# Minibinder designs against a bacterial plasmid stabilization system protein

The target is a bacterial plasmid stabilization system protein.

Target sequence: MREISFSSSFKRSFKKRIKGNVDLEAKFWQKVERFTADPFDQSLKTHKLSGKLDELWSFSVDYDARVLFYFTDEGNAVFVDIGSHDEVY

Starting binder sequence: MSEAVKKFEEILKEAAKSELPSANAIVAMADLLRLGYKEKGKEALEIVSKIDPELGEEFKRVAESASSEREANARFQFLSWDSIEALKRLLASQ

The two are predicted to dock like this:
């Protein structure tokens, strides 16, 4: 199974934008479980970003929130940002 | 010694291997500490409370005030995140 690590920028974004929204927090942790099993699970809608965000990927927490992440050389993942479309792009 | 303390130490040892906290360590810690009010997690929660009393009190408030199991679980995940970071800071200061 793939290891998921959270950067300090990710925690700051999570605290600012997600913490306190109980429904969204619960969905995030549910999606982390799915991501651990398969980053490309269809429910995540994972896709690679282009342009200046090259090497970053995105998956959906719900229609209003997504996670930006990258894969390490070892095949693990580092989450770097979370928020709405306008907040992360 | 206790099963809870042994599991607590295993989680911390694994978390100490990297600078960044892992989702697996956060989830495992949250599961362990969530049991603190009911059964086998009390010793682990007591350790966290001694190191950072505000975190210990926040776990208690969540356990007593959450309106649903889903809410309690989500809030415990974030508190376990803070707990791992606090414990890593303590270990680094030694």
């Amino acid at each position: 199974m793939r290891e998921i690590s959270f950067s300090s920028s990710f925690k700051r974004s999570f605290k600012k934008r997600i913490k306190g929204n109980v429904d969204l927090e619960a969905k995030f942790w549910q999606k982390v479980e799915r991501f651990t099993a398969d980053p490309f699970d269809q429910s995540l809608k994972t896709h690679k970003l282009s342009g200046k965000l090259d090497e970053l990927w995105s998956f959906s927490v719900d229609y209003d929130a997504r996670v930006l992440f990258y894969f390490t050389d070892e095949g693990n993942a580092v989450f770097v940002d979370i928020g709405s479309h306008d907040e992360v792009y | 010694m206790s099963e809870a303390v042994k599991k607590f130490e295993e989680i911390l040892k694994e978390a100490a291997k990297s600078e960044l906290p892992s989702a697996n360590a956060i989830v495992a810690m949250a599961d362990l500490l969530r049991l603190g009010y009911k059964e086998k997690g009390k010793e682990a929660l007591e350790i966290v409370s001694k190191i950072d009393p505000e975190l210990g009190e926040e776990f208690k408030r969540v356990a007593e005030s959450a309106s649903s199991e889903r809410e309690a679980n989500a809030r415990f995940q974030f508190l376990s995140w803070d707990s791992i970071e606090a414990l890593k800071r303590l270990l680094a200061s030694q």

All structures and effects on binding described here are computed predictions, plausible but not measured.

## 1. Leu20Ser

The first design replaces the binder's Leu20, a loop residue that rests against target Ser5 and Ser7, with serine. The predicted change in binding is a large decrease, and the starting design remains the current lead. The variant has no reliable placement on the target. Serine is probably too small and polar to cover the surface that leucine covers.

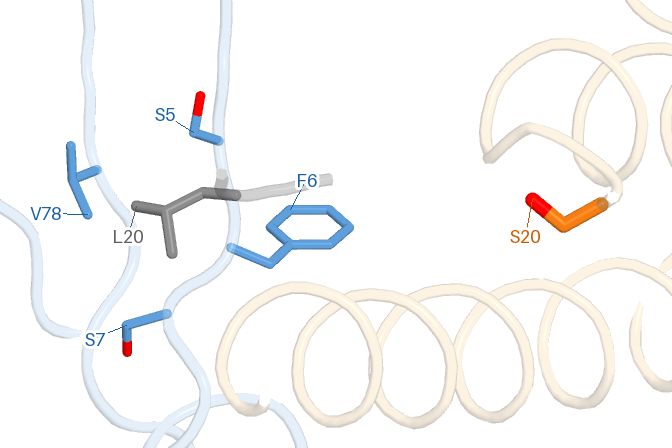
Leu20Ser laid onto the earlier design's pose, with the old side chain in gray, the new one in orange, and target Ser5, Phe6, Ser7 and Val78 in blue. The close-ups each come from a single predicted structure, whose polar contacts are dashed; the text counts only contacts that most of the models share.

## 2. Val27Met and Gln77Val

Binder Val27 in helix 2 and Gln77 in helix 5 both touch target Trp29. With Val27Met and Gln77Val, the binder is predicted to hold the target more firmly, and this design becomes the current lead. Both new side chains still meet target Trp29, while binder Trp81 loses its contact with that ring in this model. Flexible methionine and nonpolar valine may suit the aromatic surface better, but neither can be credited alone.

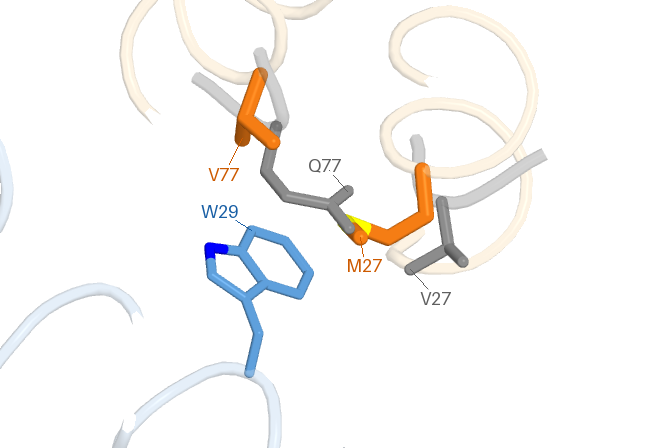
Val27Met and Gln77Val with target Trp29.

## 3. Asp31Lys

Asp31Lys reverses a charge in the binder's helix 2, at a position with no lasting target contact. In the prediction it seems to hurt binding, so Asp31 stays. Lysine does not engage the target either, and the contacts leave the result unexplained.

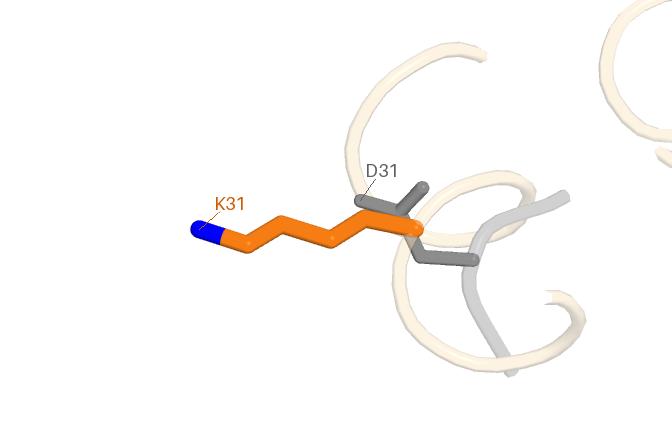
Asp31Lys, with no target residue near enough to draw.

## 4. Leu45Ala

Leu45Ala shortens a side chain in the binder's helix 3 that makes no consistent contact with the target. Relative to the current lead, it gives a better predicted binder and is carried forward. Ala45 also stays off the interface. Elsewhere, binder Met27 reaches target Glu33, binder Ser22 leaves target Glu3, and binder Arg70 loses its salt bridge to target Asp23. A shift in the binder's own packing could be responsible, though the contacts give no direct reason for the gain.

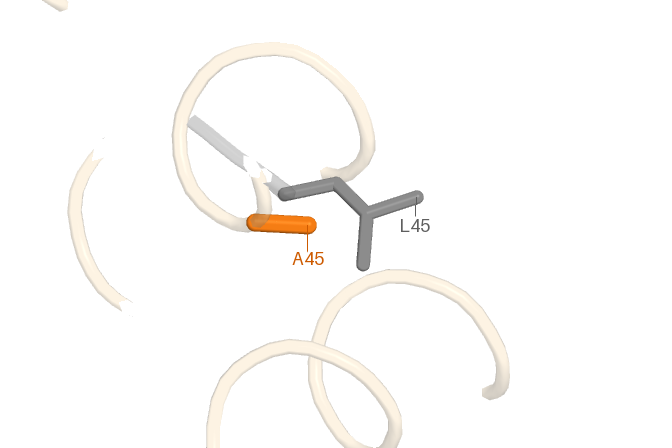
Leu45Ala, with no target residue within drawing range.

## 5. Ile26Val

Ile26Val takes one carbon from a binder side chain in helix 2 that lies against target Phe6 and Trp29. Versus the current lead, the variant is expected to be much the weaker binder, and Ile26 is retained. No dependable bound arrangement emerges. Isoleucine's full length may be needed to fill the space beside these aromatic rings.

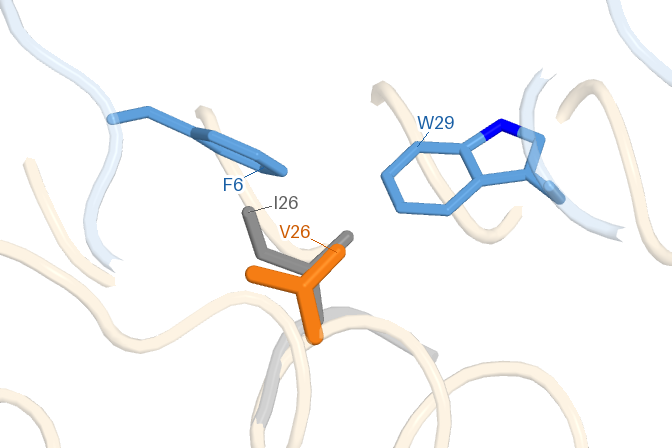
Ile26Val with target Phe6 and Trp29.

## 6. Met27Phe

Met27Phe puts an aromatic ring where the binder's methionine touches target Trp29 and Glu33. This design is computed to bind far more weakly than the current lead and is set aside. Its position on the target is too uncertain to assign contacts. A site that accommodates valine and methionine may lack room for a broad, rigid ring.

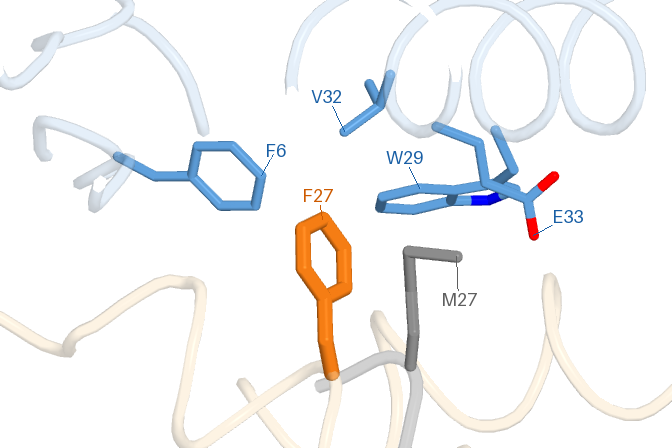
Met27Phe with target Phe6, Trp29, Val32 and Glu33.

## 7. Phe78Tyr

Phe78Tyr adds a hydroxyl to a ring in the binder's helix 5 that sits among target Lys11, Phe14, Lys15 and Lys19. The modelled change in binding is a large increase, making this the current lead. Tyr78 keeps those neighbors except Lys15 in this model, and binder Met27 shifts from target Glu33 to Val32. Tyrosine plausibly preserves the aromatic packing while offering a polar tip to lysine-rich surroundings, although no new hydrogen bond is seen.

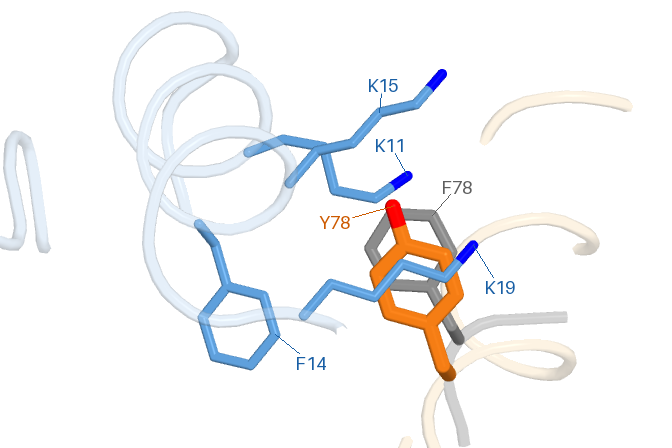
Phe78Tyr with target Lys11, Phe14, Lys15 and Lys19.

## 8. Leu20Met

Binder Leu20 now lies against target Ser5, Phe6, Ser7 and Val78. With Leu20Met, the binder is predicted to hold the target far less firmly, so leucine stays. Methionine touches the same residues, and binder Ser22 regains target Glu3, so lost contacts do not explain the drop. Since serine also fares poorly, the site may favor leucine's branched, nonpolar shape.

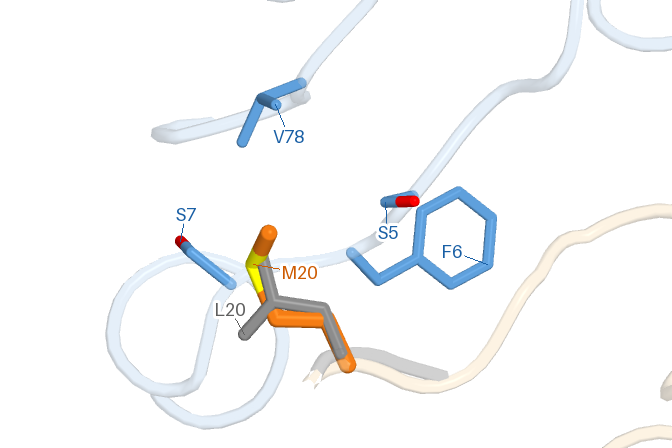
Leu20Met with target Ser5, Phe6, Ser7 and Val78.

## 9. Leu35Ala

Leu35Ala trims a binder loop residue that has no persistent target contact. As modelled, it seems to hurt binding badly and is not kept. Ala35 likewise stays clear of the target, but binder Leu20 loses target Phe6 and binder Ile26 loses target Trp29. Leu35 may support the fold that holds those interface residues in place.

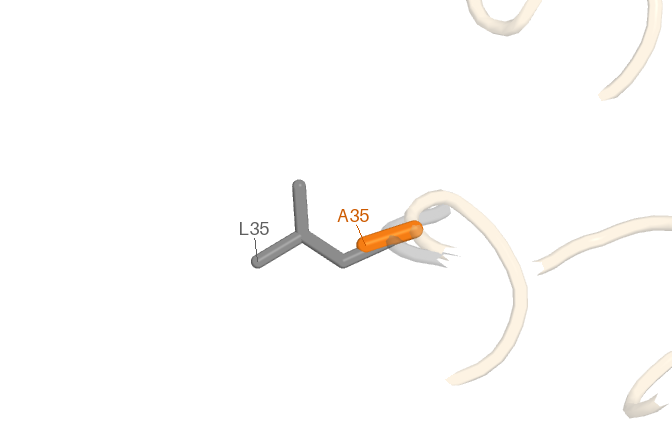
Leu35Ala, with no target residue close enough to show.

## 10. Ala23Val

Ala23Val enlarges a residue in the binder's helix 2 that nestles against target Ile4 and Phe6 and shares a backbone hydrogen bond with Ile4. Relative to the current lead, it gives a far poorer predicted binder, and Ala23 remains. The complex cannot be modelled with confidence. Valine's extra methyl groups probably crowd a spot where the backbones must approach closely.

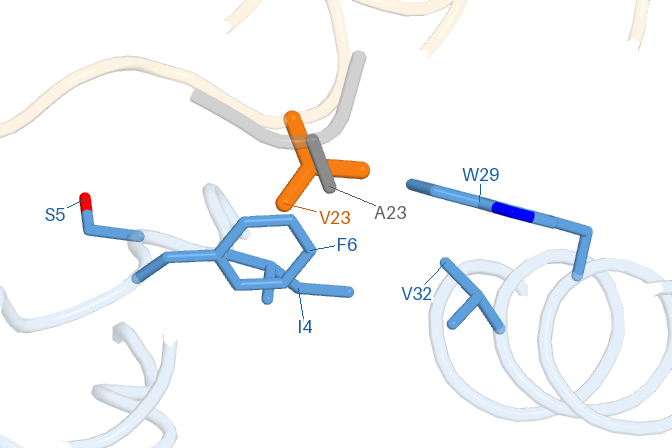
Ala23Val with target Ile4, Ser5, Phe6, Trp29 and Val32.

## 11. Val77Ala

Val77Ala shrinks a side chain in the binder's helix 5 that contacts target Trp29. Versus the current lead, the variant is expected to be the stronger binder, and it takes over. Ala77 still touches Trp29. Binder Asn24 gains hydrogen bonds to the backbone of target Arg2 and Ile4, and binder Arg70 meets target Ala26, while binder Leu20 loses target Phe6, Ser7 and Val78. Less bulk beside the tryptophan may let the binder settle into a position that allows the new bonds.

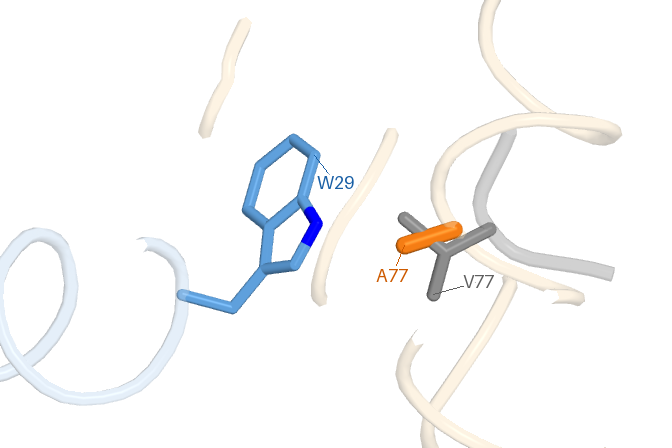
Val77Ala with target Trp29.

## 12. Pro21Val

Pro21Val changes a binder loop residue whose backbone forms a hydrogen bond with that of target Phe6. The replacement seems neutral for predicted binding, and the current lead stands. Val21 keeps the bond, and binder Leu20 regains target Val78. An interaction made through the main chain probably depends little on this side chain.

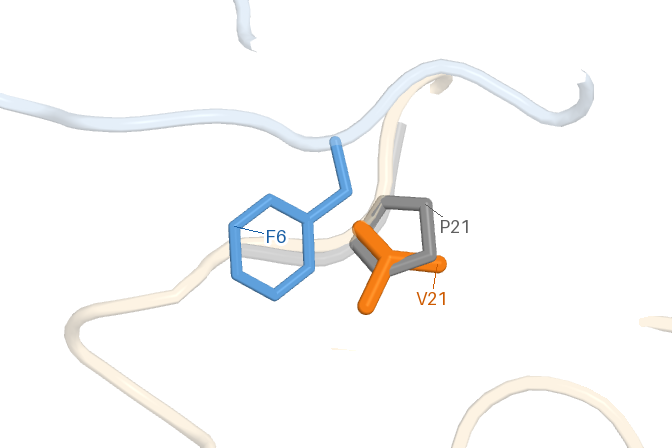
Pro21Val with target Phe6.

## 13. Trp81Arg

Trp81Arg introduces a positive charge in the binder's helix 5, where tryptophan touches target Phe6, Phe10, Lys11, Phe14 and Trp29. The computed change in binding is a large decrease, so Trp81 is kept. The variant finds no convincing way to sit on the target. Arginine likely fills this aromatic pocket poorly, and its charge would lie near target Lys11.

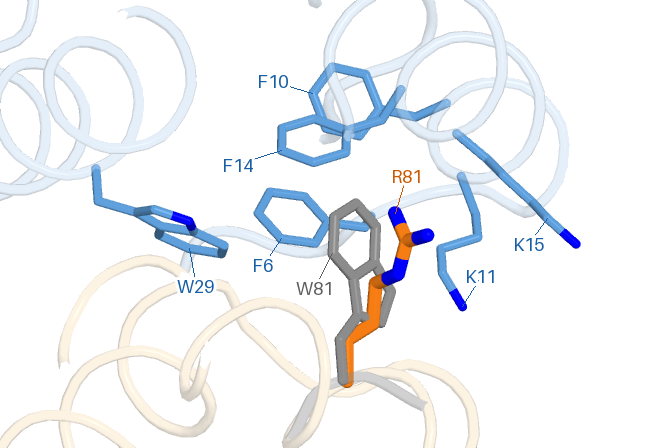
Trp81Arg laid onto the earlier design's pose, with target Phe6, Phe10, Lys11, Phe14, Lys15 and Trp29.

## 14. Met27Ile and Arg70Glu

Binder Met27 contacts target Trp29, Val32 and Glu33, while binder Arg70 in helix 5 touches target Ala26 and forms a salt bridge with target Asp23. With Met27Ile and Arg70Glu, the binder is predicted to hold the target less firmly, and neither replacement is adopted. Ile27 keeps methionine's partners. Glu70 still touches Ala26 and gains a hydrogen bond to target Gln30, but the salt bridge is gone. A negative charge near Asp23 is a plausible cost, though its effect cannot be separated from that of the branched isoleucine.

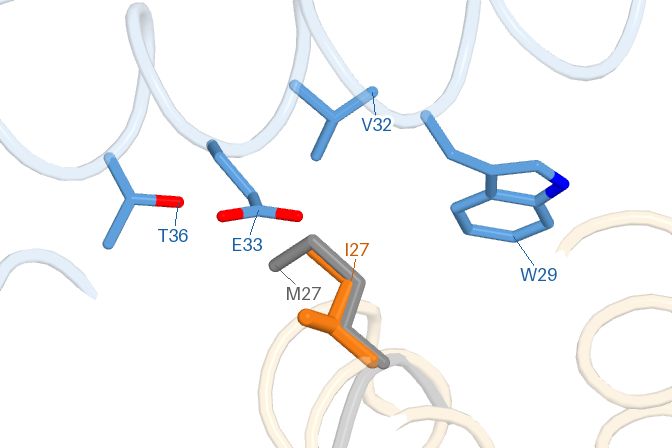
Met27Ile with target Trp29, Val32, Glu33 and Thr36.

## 15. Trp81Phe

Trp81Phe places a smaller aromatic ring where the binder's tryptophan meets target Phe6, Phe10, Lys11, Phe14 and Trp29. Relative to the current lead, it gives a much poorer predicted binder and is dropped. Phe81 reaches only Phe6 and Lys11. Aromatic character alone appears insufficient, and spanning the pocket probably takes tryptophan's larger ring system.

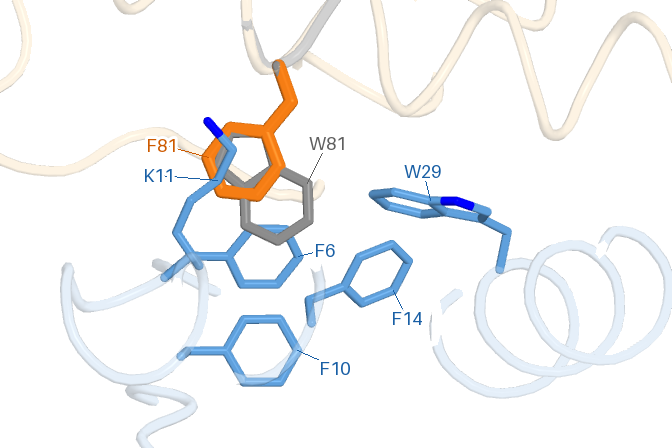
Trp81Phe with target Phe6, Phe10, Lys11, Phe14 and Trp29.

## 16. Pro21Ile

Pro21Ile puts a larger, branched side chain on the binder loop residue that pairs with the backbone of target Phe6. Versus the current lead, the variant is expected to be about as good a binder, and Pro21 stays. Ile21 preserves the hydrogen bond and also leans against Phe6, with no evident benefit. As with valine, the backbone seems to be what matters.

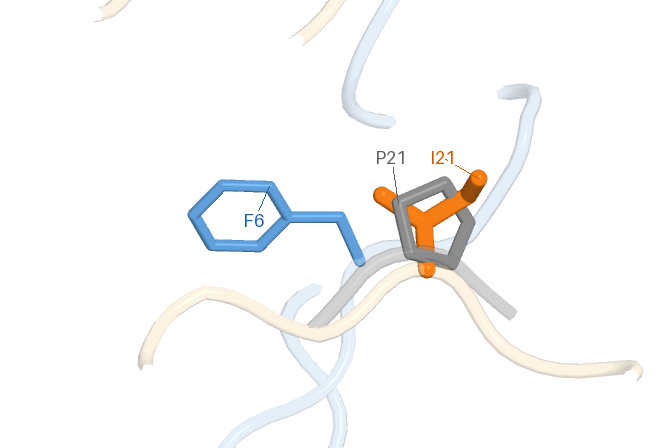
Pro21Ile with target Phe6.

## The resulting design

The best design overall is design 11, which is predicted to bind far better than the start. It carries Val27Met, Leu45Ala, Gln77Ala (by way of valine) and Phe78Tyr.

Final binder sequence: MSEAVKKFEEILKEAAKSELPSANAIMAMADLLRLGYKEKGKEAAEIVSKIDPELGEEFKRVAESASSEREANARFAYLSWDSIEALKRLLASQ

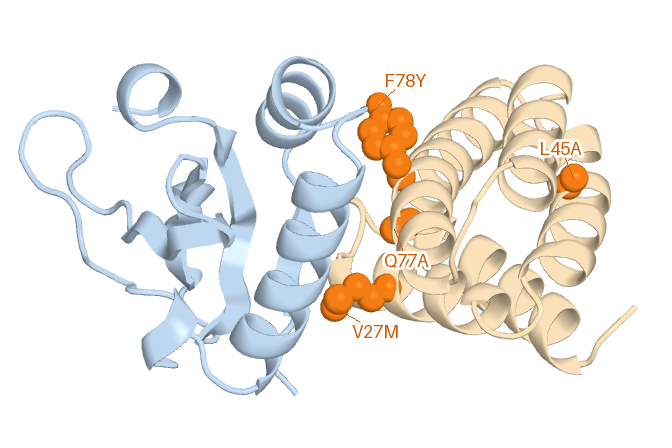
The whole final complex, with the target in pale blue, the binder in pale orange and the side chains that differ from the start as orange spheres.

## What this target wants from a binder

The predictions favor closely fitted nonpolar side chains around target Phe6, Phe10, Phe14 and Trp29. On the binder, that means tryptophan at 81 to span the pocket, isoleucine at 26, and alanine in preference to valine at 77. Methionine suits position 27, although its comparisons with valine and isoleucine each involve a second replacement. At 78, among the target's lysines, tyrosine is strongly preferred to phenylalanine.

Along the target's N-terminal strand, the models favor a close approach, with hydrogen bonds from binder Pro21, Ala23 and Asn24 to the target backbone. Position 23 does best small and position 20 as leucine, while 21 accepts proline, valine or isoleucine. The final model also has salt bridges from binder Arg70 to target Asp23 and from binder Asp82 and Glu85 to target Lys11, none of them tested in isolation.

The predictions argue against arginine or phenylalanine at binder position 81, a shorter side chain at 26, added bulk at 23, phenylalanine at 27, and serine or methionine at 20. Binder positions away from the interface also matter: the predictions favor keeping Asp31 and Leu35 and placing alanine at 45.